The target is the PH domain of human TBC1 domain family member 2B: PARLCGYLQKLSGKGPLRGYRSRWFVFDARRCYLYYFKSPQDALPLGHLDIADACFSYQGPDEAAEPGTEPPAHFQVHSAGAVTVLKAPNRQLMTYWLQELQQKRW

The starting binder is an antibody Fv: VH: EVQLVQSGAEVKKPGASVKVSCKASGYTFTDYSMHWVRQAPGQGLEWIGGIIFFPDRKIYRRKFQGRVTMTADTSTSTVYMELSSLRSEDTAVYYCARNDTNYFDYWGQGTLVTVSS VL: DVQVTQSPSSLSASVGDRVTITCRSSQSLLNDDGKNSLSWYLHKPGKAPQLLIYEASKRASGVPDRFSGSGSGTDFTLTISSLQPEDFATYYCMQGSSNPGTFGQGTKVEIK

Backbone model:
């Protein structure tokens, strides 16, 4: 069976050093956790996001985008009183992640 | 009431293999990865490798790759570690340890493996 | 591999003493959530290791208040505020930020 996993960029850090960092994400539907690792070869996750009651926000397909730019590929996960910003390689993969997380979390 | 119960002590000759078991109870077995750590006489703790049930992966420390195999039987909530081509320096107490995030919160009682000619 | 080094390798102390053990990592253990992937364990011969401190400073369930952890990034400290007879043991730090998890060489705390 296919697993929901792959690289996403996670907006991380504090203050002026805040920036996107690549993380290997793996969704465990049984616990409803989205784990993230420094790399796929790491045995221990850096942390996880609880998806069970999470809210997602993102720029919809009908919202205006800046001329000459690619559509936004980032989305926010609102969970446990915190907001995590994730960025997919492109809009199509962002949409795939959003659909899969919402479908598989039940 | 999490418990990790390991198989008994083993005595082996150089070149043989040993398979140590670790039976888990008191939690949902596949919710946590399981790792193996050893302590040779007079030495510190050394991580050997682990089974991650989600994602389904097996990760071994480089120095053991090719000699160690870790398996699990989810129907009995049991993990196994098999170490082959045993040498005298493999004499150690072997522990299984449950991983929560990036630390080991529960440990088995240990299994002494003695390798002697 | 990320290496962690403990200091001292051993020490002698009396009941009631304040004991401090340090752990230094070759790379920062501070993750992007502001948490440090550093844990401390107590180990006695013939017994399983026991988790004392996780995330550098959080006590595991059932661990007495006399144990505390501090530090961030590459430098970490385990403190036993008033040593008790059951605290004579070997202590290990472990980094959990990258593959594989790595233990320090241990610090043996012996009765003076």
């Amino acid at each position: 069976p296919a697993r929901l996993c792959g690289y996403l960029q996670k907006l991380s850090g504090k203050g002026p050093l805040r920036g996107y960092r690549s993380r290997w994400f793996v969704f465990d539907a049984r616990r409803c956790y989205l784990y993230y690792f420094k790399s796929p070869q790491d045995a221990l996750p850096l942390g996880h996001l609880d998806i069970a009651d999470a809210c997602f926000s993102y720029q919809g397909p009908d919202e205006a985008a800046e001329p000459g730019t690619e559509p936004p590929a980032h989305f926010q996960v609102h969970s446990a009183g915190a907001v995590t910003v994730l960025k997919a390689p492109n809009r199509q993969l962002m949409t795939y992640w959003l659909q899969e997380l919402q479908q598989k979390r039940w | 009431e999490v418990q990790l119960v390991q198989s008994g002590a083993e005595v082996k000759k150089p070149g043989a293999s040993v398979k140590v078991s670790c039976k888990a109870s008191g939690y949902t077995f596949t919710d946590y990865s399981m790792h193996w750590v050893r302590q040779a006489p007079g030495q510190g703790l050394e991580w050997i490798g682990g089974i991650i049930f989600f994602p389904d992966r097996k990760i071994y420390r480089r120095k053991f790759q090719g000699r160690v195999t870790m398996t699990a039987d989810t129907s009995t909530s049991t993990v196994y570690m098999e170490l082959s081509s045993l040498r005298s320096e493999d004499t150690a107490v072997y522990y299984c340890a449950r991983n929560d995030t990036n630390y080991f919160d529960y440990w088995g009682q240990g299994t002494l493996v003695t390798v002697s000619s | 591999d990320v290496q962690v080094t403990q200091s001292p390798s051993s020490l002698s102390a009396s009941v009631g003493d304040r004991v401090t053990i340090t752990c230094r990592s070759s790379q920062s253990l501070l993750n992007d959530d502001g948490k440090n992937s550093l844990s401390w364990y107590l180990h006695k011969p013939g017994k399983a290791p026991q988790l004392l401190i996780y995330e550098a400073s959080k006590r595991a369930s059932g661990v007495p208040d006399r144990f505390s952890g501090s530090g961030s990034g590459t430098d970490f400290t385990l403190t036993i505020s008033s040593l008790q007879p059951e605290d004579f043991a070997t202590y290990y730090c472990m980094q959990g930020s990258s593959n594989p998890g790595t233990f320090g060489q241990g610090t043996k705390v012996e009765i003076k």

The site spans strands bearing Lys10, Val26, Tyr35, Tyr36, Phe37 and Leu46 to His48, together with loop residues Arg3, Arg30, Arg31 and much of the stretch from Lys38 to Pro45. Binder residues are marked HC (heavy chain) or LC (light chain) and numbered sequentially along each chain; unmarked residues belong to the target. All structures and outcomes here are a structural model's predictions, plausible but untested by experiment. Each round modifies the incumbent, the best design so far.

Round 1 makes LC S37L in CDR-L1. The model cannot place the starting Fv reliably, so the serine's contacts are unknown. The variant is inferior by the score and also lacks a dependable pose, leaving the loss unexplained.

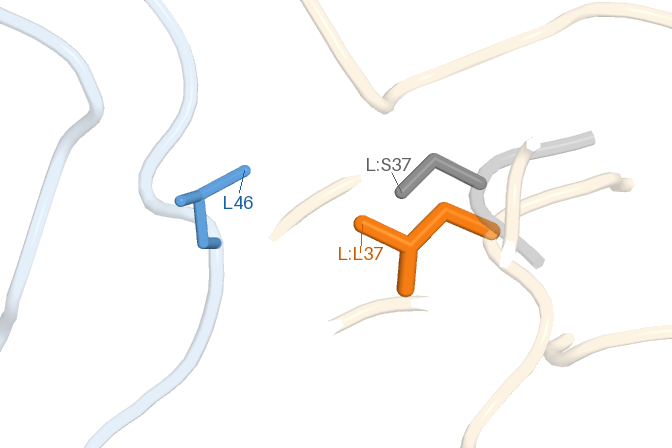
LC S37L near Leu46, with the old side chain gray, the new one orange and the target's residues blue. Here and below, any dashes link polar atoms that lie close in one sampled model; some don't hold up in repeat predictions, and the text doesn't count them.

Round 2 pairs HC R57Y in CDR-H2 with LC N31W in CDR-L1, neither position having known contacts. By the model, binding is less likely. The two aromatics yield no trustworthy pose to interpret.

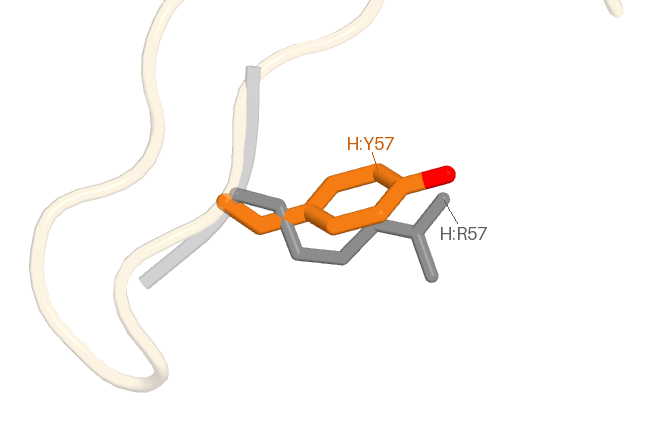
HC R57Y, with the old binder laid onto the new pose and no target residue near enough to draw.

Round 3 tries LC G96K in CDR-L3, where the glycine's partners are likewise undefined. This design is inferior by the score, and its placement stays too uncertain to suggest why.

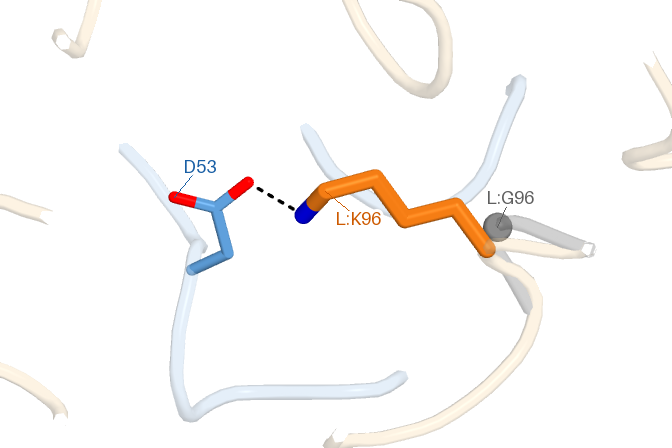
LC G96K and Asp53, with the old binder laid onto the new pose.

Round 4 replaces another CDR-L3 glycine of unknown contacts, through LC G101P. The variant is superior by the score and becomes the incumbent. A credible pose now emerges, with the proline resting against Leu44. Replacing a flexible glycine probably steadies the loop.

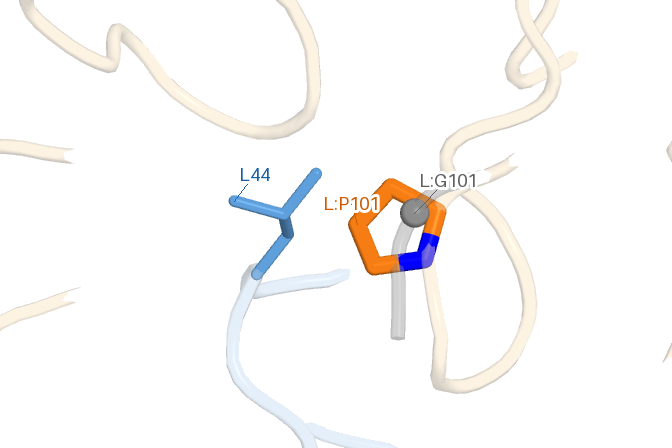
LC G101P beside Leu44.

Round 5 combines HC T30R and HC N102L. The CDR-H1 threonine hydrogen-bonds to Arg30, while the CDR-H3 asparagine lies against Leu44 and bonds to the Leu46 backbone. The pair is far less likely to bind, by the model, and the pose becomes unreliable. Arginine may repel Arg30, and a leucine side chain cannot hydrogen-bond, but their effects cannot be separated.

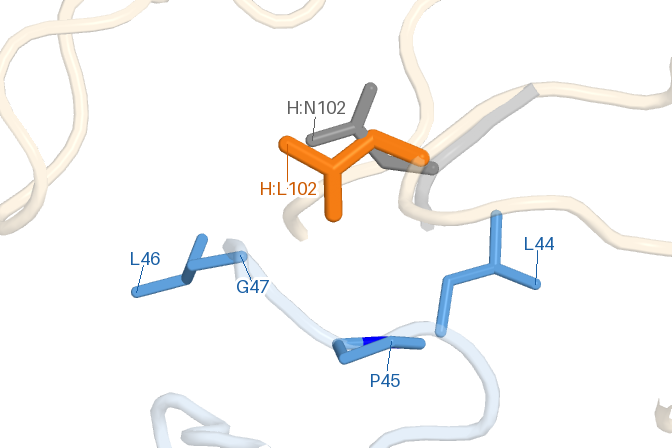
HC N102L with Leu44 to Gly47, the variant laid onto the earlier design's pose.

Round 6 makes HC P55A, where proline contacts Arg3 and Val26, and LC N99S, where asparagine engages Asp42 and bonds to the Ala43 backbone. The result is superior by the score, and both are carried forward. Alanine only grazes its neighbours, and serine keeps just the Asp42 contacts. Elsewhere, HC Asp31 trades a backbone bond to Arg31 for a salt bridge with Arg30, HC Ile52 meets Ala43, and the HC Phe54 backbone bonds to Arg3. Removing proline may let CDR-H2 settle, although neither substitution is tested alone.

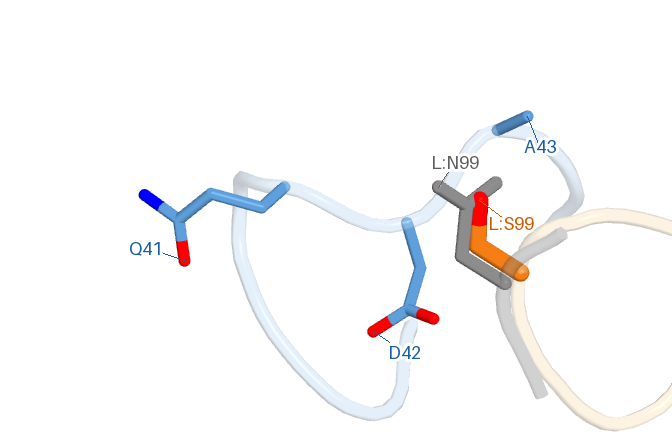
LC N99S with Gln41, Asp42 and Ala43.

Round 7 introduces HC H35N and LC P101T, at residues that touch Ala43 and Leu44 respectively. The score is essentially unchanged, and the incumbent stays. Both new side chains merely brush Leu44. Snug packing here thus seems dispensable, and branched threonine may share some of proline's ability to restrain the loop.

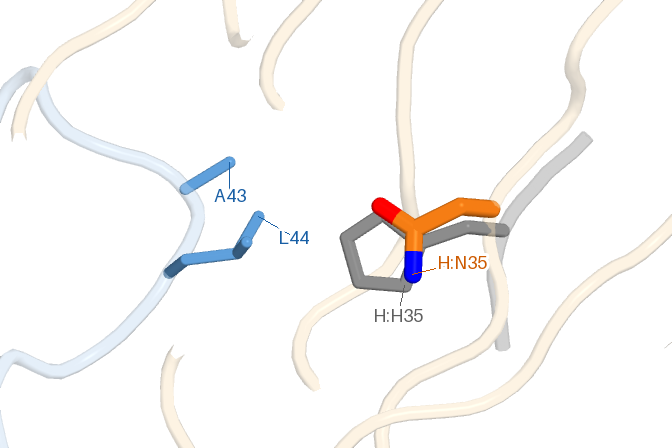
HC H35N with Ala43 and Leu44.

Round 8 joins HC Y32E to HC T101Y. The original tyrosine lies against Arg31, and the threonine contacts Gly47 and hydrogen-bonds to His48. By the model, binding becomes far less likely. Glutamate forms a salt bridge with Arg31 and the new tyrosine still meets Gly47, but the His48 bond disappears, as does the bond from HC Asn102 to Leu46. A bulky ring may displace CDR-H3, or the salt bridge may poorly replace aromatic packing.

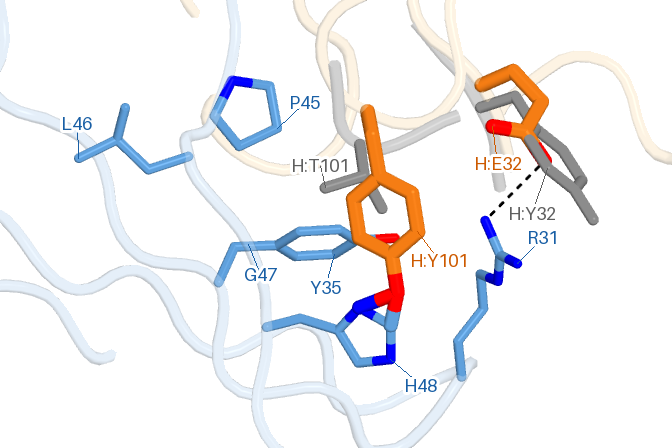
HC T101Y and HC Y32E with Arg31, Tyr35 and Pro45 to His48.

Round 9 makes LC S97A and LC S99N, at serines that hydrogen-bond to Lys38 and Asp42 respectively. The variant scores about level with the incumbent and is not kept. Alanine bonds to Lys38 through its backbone, while asparagine exchanges the Asp42 bond for one to the Ala43 backbone, apparently an even trade.

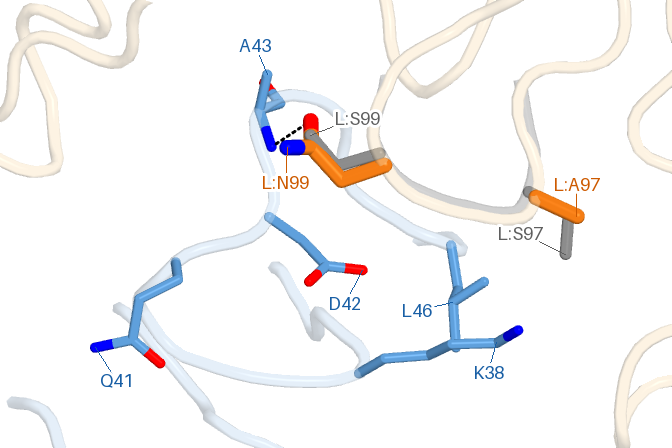
LC S99N and LC S97A with Lys38, Gln41 to Ala43, and Leu46.

Round 10 tests HC F54Y, at a ring lying among Val26, Asp28, Tyr35 and Phe37. Binding is about as likely as before, by the model, so phenylalanine stays. Tyrosine preserves these contacts and the backbone bond to Arg3, suggesting that the ring matters and the hydroxyl adds little.

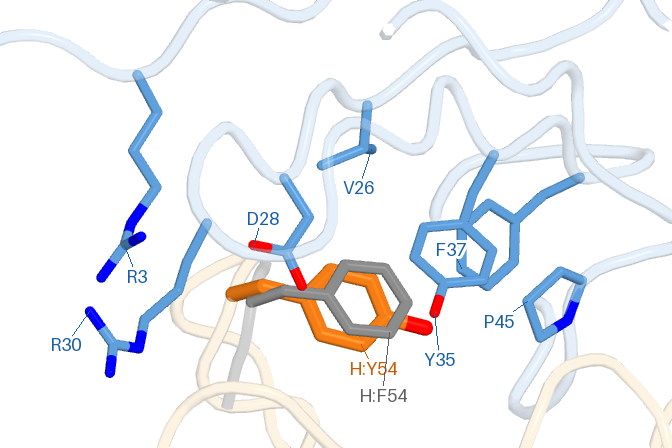
HC F54Y with neighbours including Arg3, Val26, Asp28, Tyr35 and Phe37.

Round 11 couples HC Y32E with HC N102R, altering the tyrosine on Arg31 and the asparagine bonded to the Leu46 backbone. By the score, the combination is inferior. Glutamate again pairs with Arg31 and arginine keeps the Leu46 bond, yet HC Thr101 leaves Gly47 and LC Asp33 loses Lys10 and Tyr36. The long arginine may disturb nearby loops, though the missing tyrosine could equally be responsible.

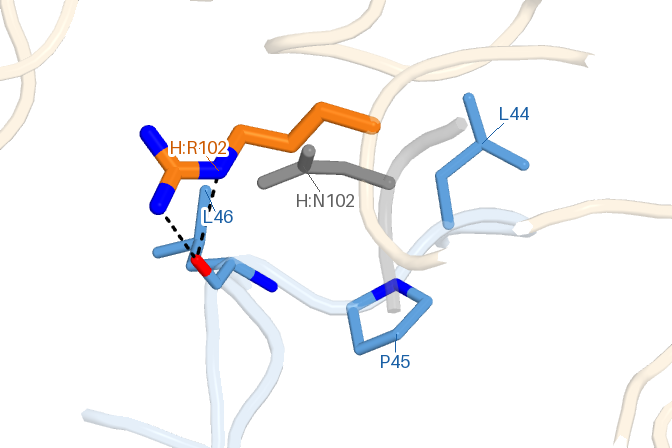
HC N102R with Leu44, Pro45 and Leu46.

Round 12 makes HC I52M, where isoleucine touches Ala43, and HC N102T, again at the asparagine bonded to Leu46. The score hardly moves, and neither is retained. Methionine reaches both Ala43 and Phe37, while threonine rests on Leu46 without the hydrogen bond. That bond appears replaceable, perhaps offset by the added packing.

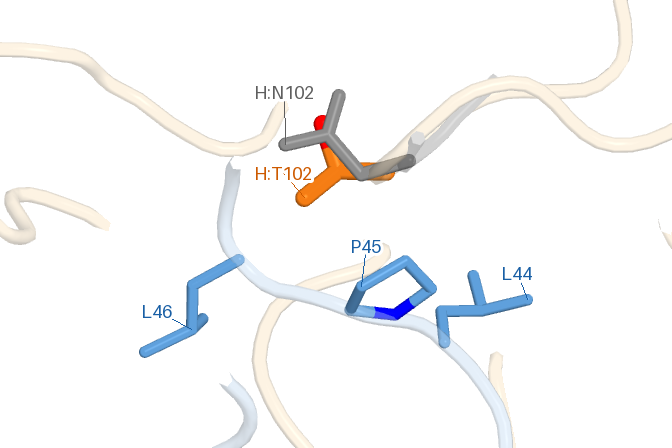
HC N102T with Leu44, Pro45 and Leu46.

Round 13 tries HC R57K. The arginine lies against Pro40 and hydrogen-bonds to the backbones of Pro40 and Asp42. The model finds binding about equally likely, and the incumbent stands. Lysine keeps both bonds, so either long, basic donor seems to serve, even though packing on Pro40 and between HC Ile52 and Ala43 lapses.

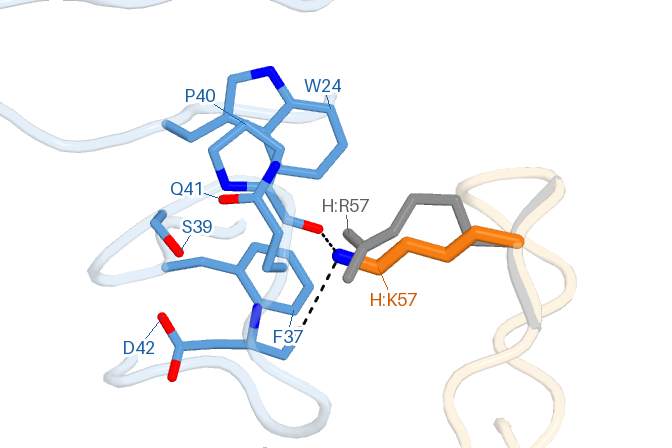
HC R57K with Trp24, Phe37 and Ser39 to Asp42.

Round 14 makes LC D33L, at an aspartate that forms a salt bridge with Lys10 and a hydrogen bond with Tyr36. The variant is inferior by the score. Leucine only skims Lys10, Tyr36 and His48, and HC Phe54 loses Val26. Because the Tyr36 bond also vanishes in round 12 without net cost, the lost charge is the likelier cause.

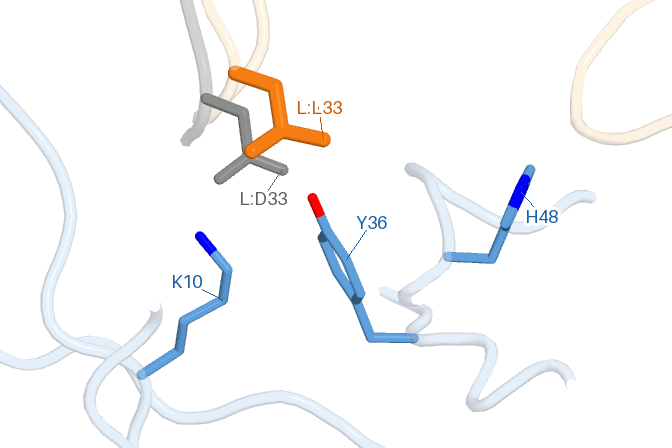
LC D33L with Lys10, Tyr36 and His48.

Round 15 combines HC T101I, at the threonine contacting Gly47 and His48, with LC S99N, at the serine on Asp42. This design is more likely to bind, by the model, and becomes the incumbent. Isoleucine packs against Tyr35 and His48, while asparagine keeps the Asp42 contacts and adds a bond to the Ala43 backbone. Hydrophobic contact with the two rings plausibly helps, but neither substitution is isolated.

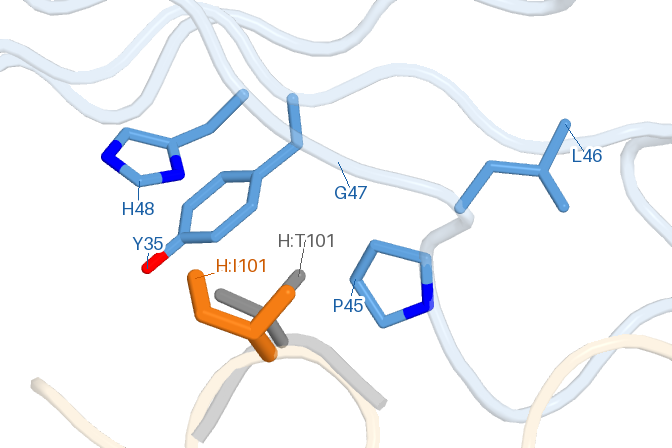
HC T101I with Tyr35 and Pro45 to His48.

Round 16 pairs HC F53Q, where phenylalanine scarcely reaches Arg3, with HC I101V, where isoleucine covers Tyr35 and His48. The outcome is far inferior by the score. Glutamine remains peripheral, valine contacts Gly47 instead of the rings, and LC Asp32 slips off Tyr36. Shortening the isoleucine may cost packing, or the phenylalanine may support the shape of CDR-H2.

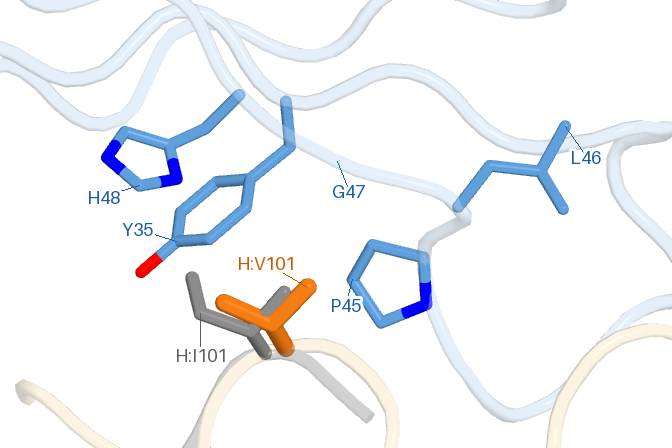
HC I101V with Tyr35 and Pro45 to His48.

Round 17 changes the same isoleucine on Tyr35 and His48, through HC I101L alone. The two designs are comparable by the score, and isoleucine remains. Leucine touches both rings as well as Gly47, suggesting that reach matters more than branching.

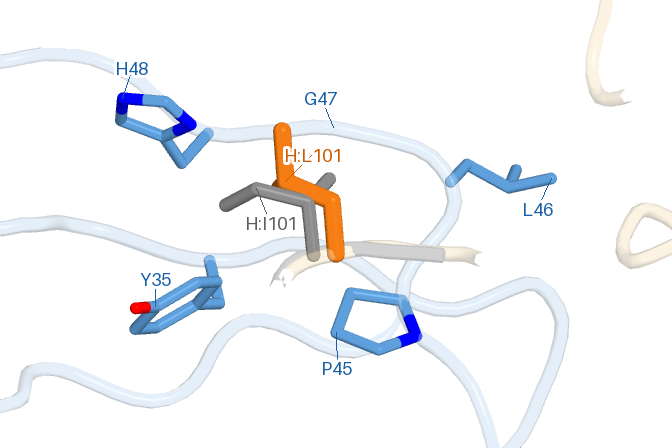
HC I101L with Tyr35 and Pro45 to His48.

Round 18 makes HC I52T, at the isoleucine resting on Ala43. By the model, this variant is far less likely to bind. Threonine hardly reaches Ala43, HC Asp31 loses its salt bridge with Arg30, and LC Asp32 leaves Tyr36. The Ala43 contact and that bridge each lapse harmlessly in earlier rounds, so contacts explain the drop only partly. Hydrophobic bulk, which methionine also supplies, may hold CDR-H2 in shape.

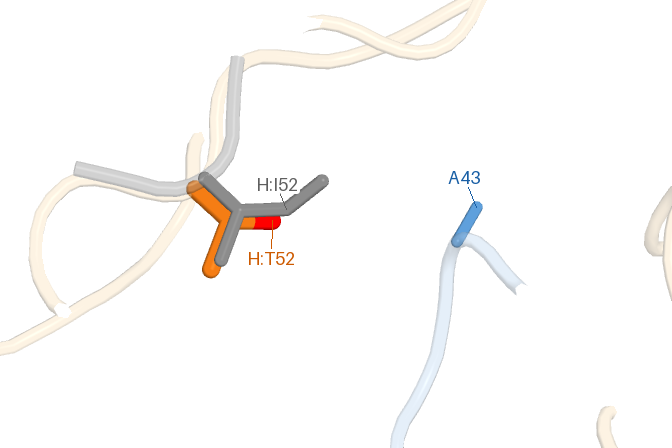
HC I52T beside Ala43.

The best design is that of round 15, which differs from the start by HC P55A, HC T101I and LC G101P: VH: EVQLVQSGAEVKKPGASVKVSCKASGYTFTDYSMHWVRQAPGQGLEWIGGIIFFADRKIYRRKFQGRVTMTADTSTSTVYMELSSLRSEDTAVYYCARNDINYFDYWGQGTLVTVSS VL: DVQVTQSPSSLSASVGDRVTITCRSSQSLLNDDGKNSLSWYLHKPGKAPQLLIYEASKRASGVPDRFSGSGSGTDFTLTISSLQPEDFATYYCMQGSSNPPTFGQGTKVEIK

It is far superior to the start by the score, and its interface is predicted with moderate confidence.

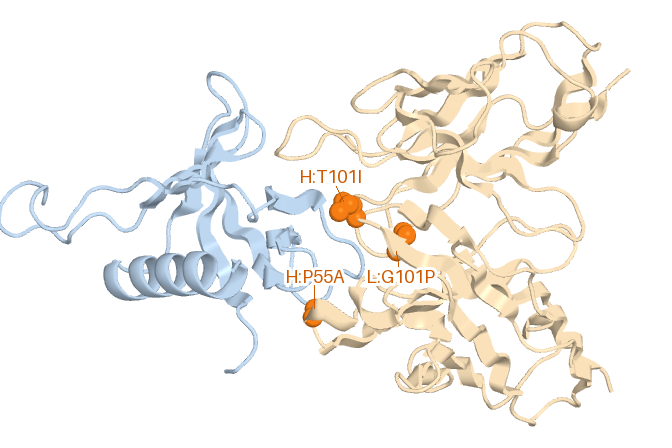
The whole final complex, with the target pale blue, the binder pale orange and side chains that differ from the start as orange spheres.

The predictions favor a binder that covers Ala43, Leu44 and the neighbouring strands with nonpolar side chains. This means isoleucine or possibly methionine at HC 52, phenylalanine or tyrosine at HC 54, and isoleucine or leucine at HC 101 against Tyr35 and His48. Proline is preferred to glycine at LC 101, beside Leu44, where threonine also appears tolerable, and alanine is well accommodated at HC 55.

Around this core, they favor acidic residues at LC 32 and LC 33 near Lys10 and Tyr36, arginine or lysine at HC 57 for the Pro40 and Asp42 backbones, and small polar residues at HC 102 and LC 99. In the modelled complex, HC Asp31 and HC Asp100 also pair with Arg30 and Arg31, though neither is varied.

The clearest things to avoid are a small polar residue at HC 52, leucine at LC 33 and, at least in the starting design, leucine at LC 37 or lysine at LC 96. Glutamate at HC 32, tyrosine or valine at HC 101, and leucine or arginine at HC 102 are also disfavored, with the caution that each is seen only alongside another substitution.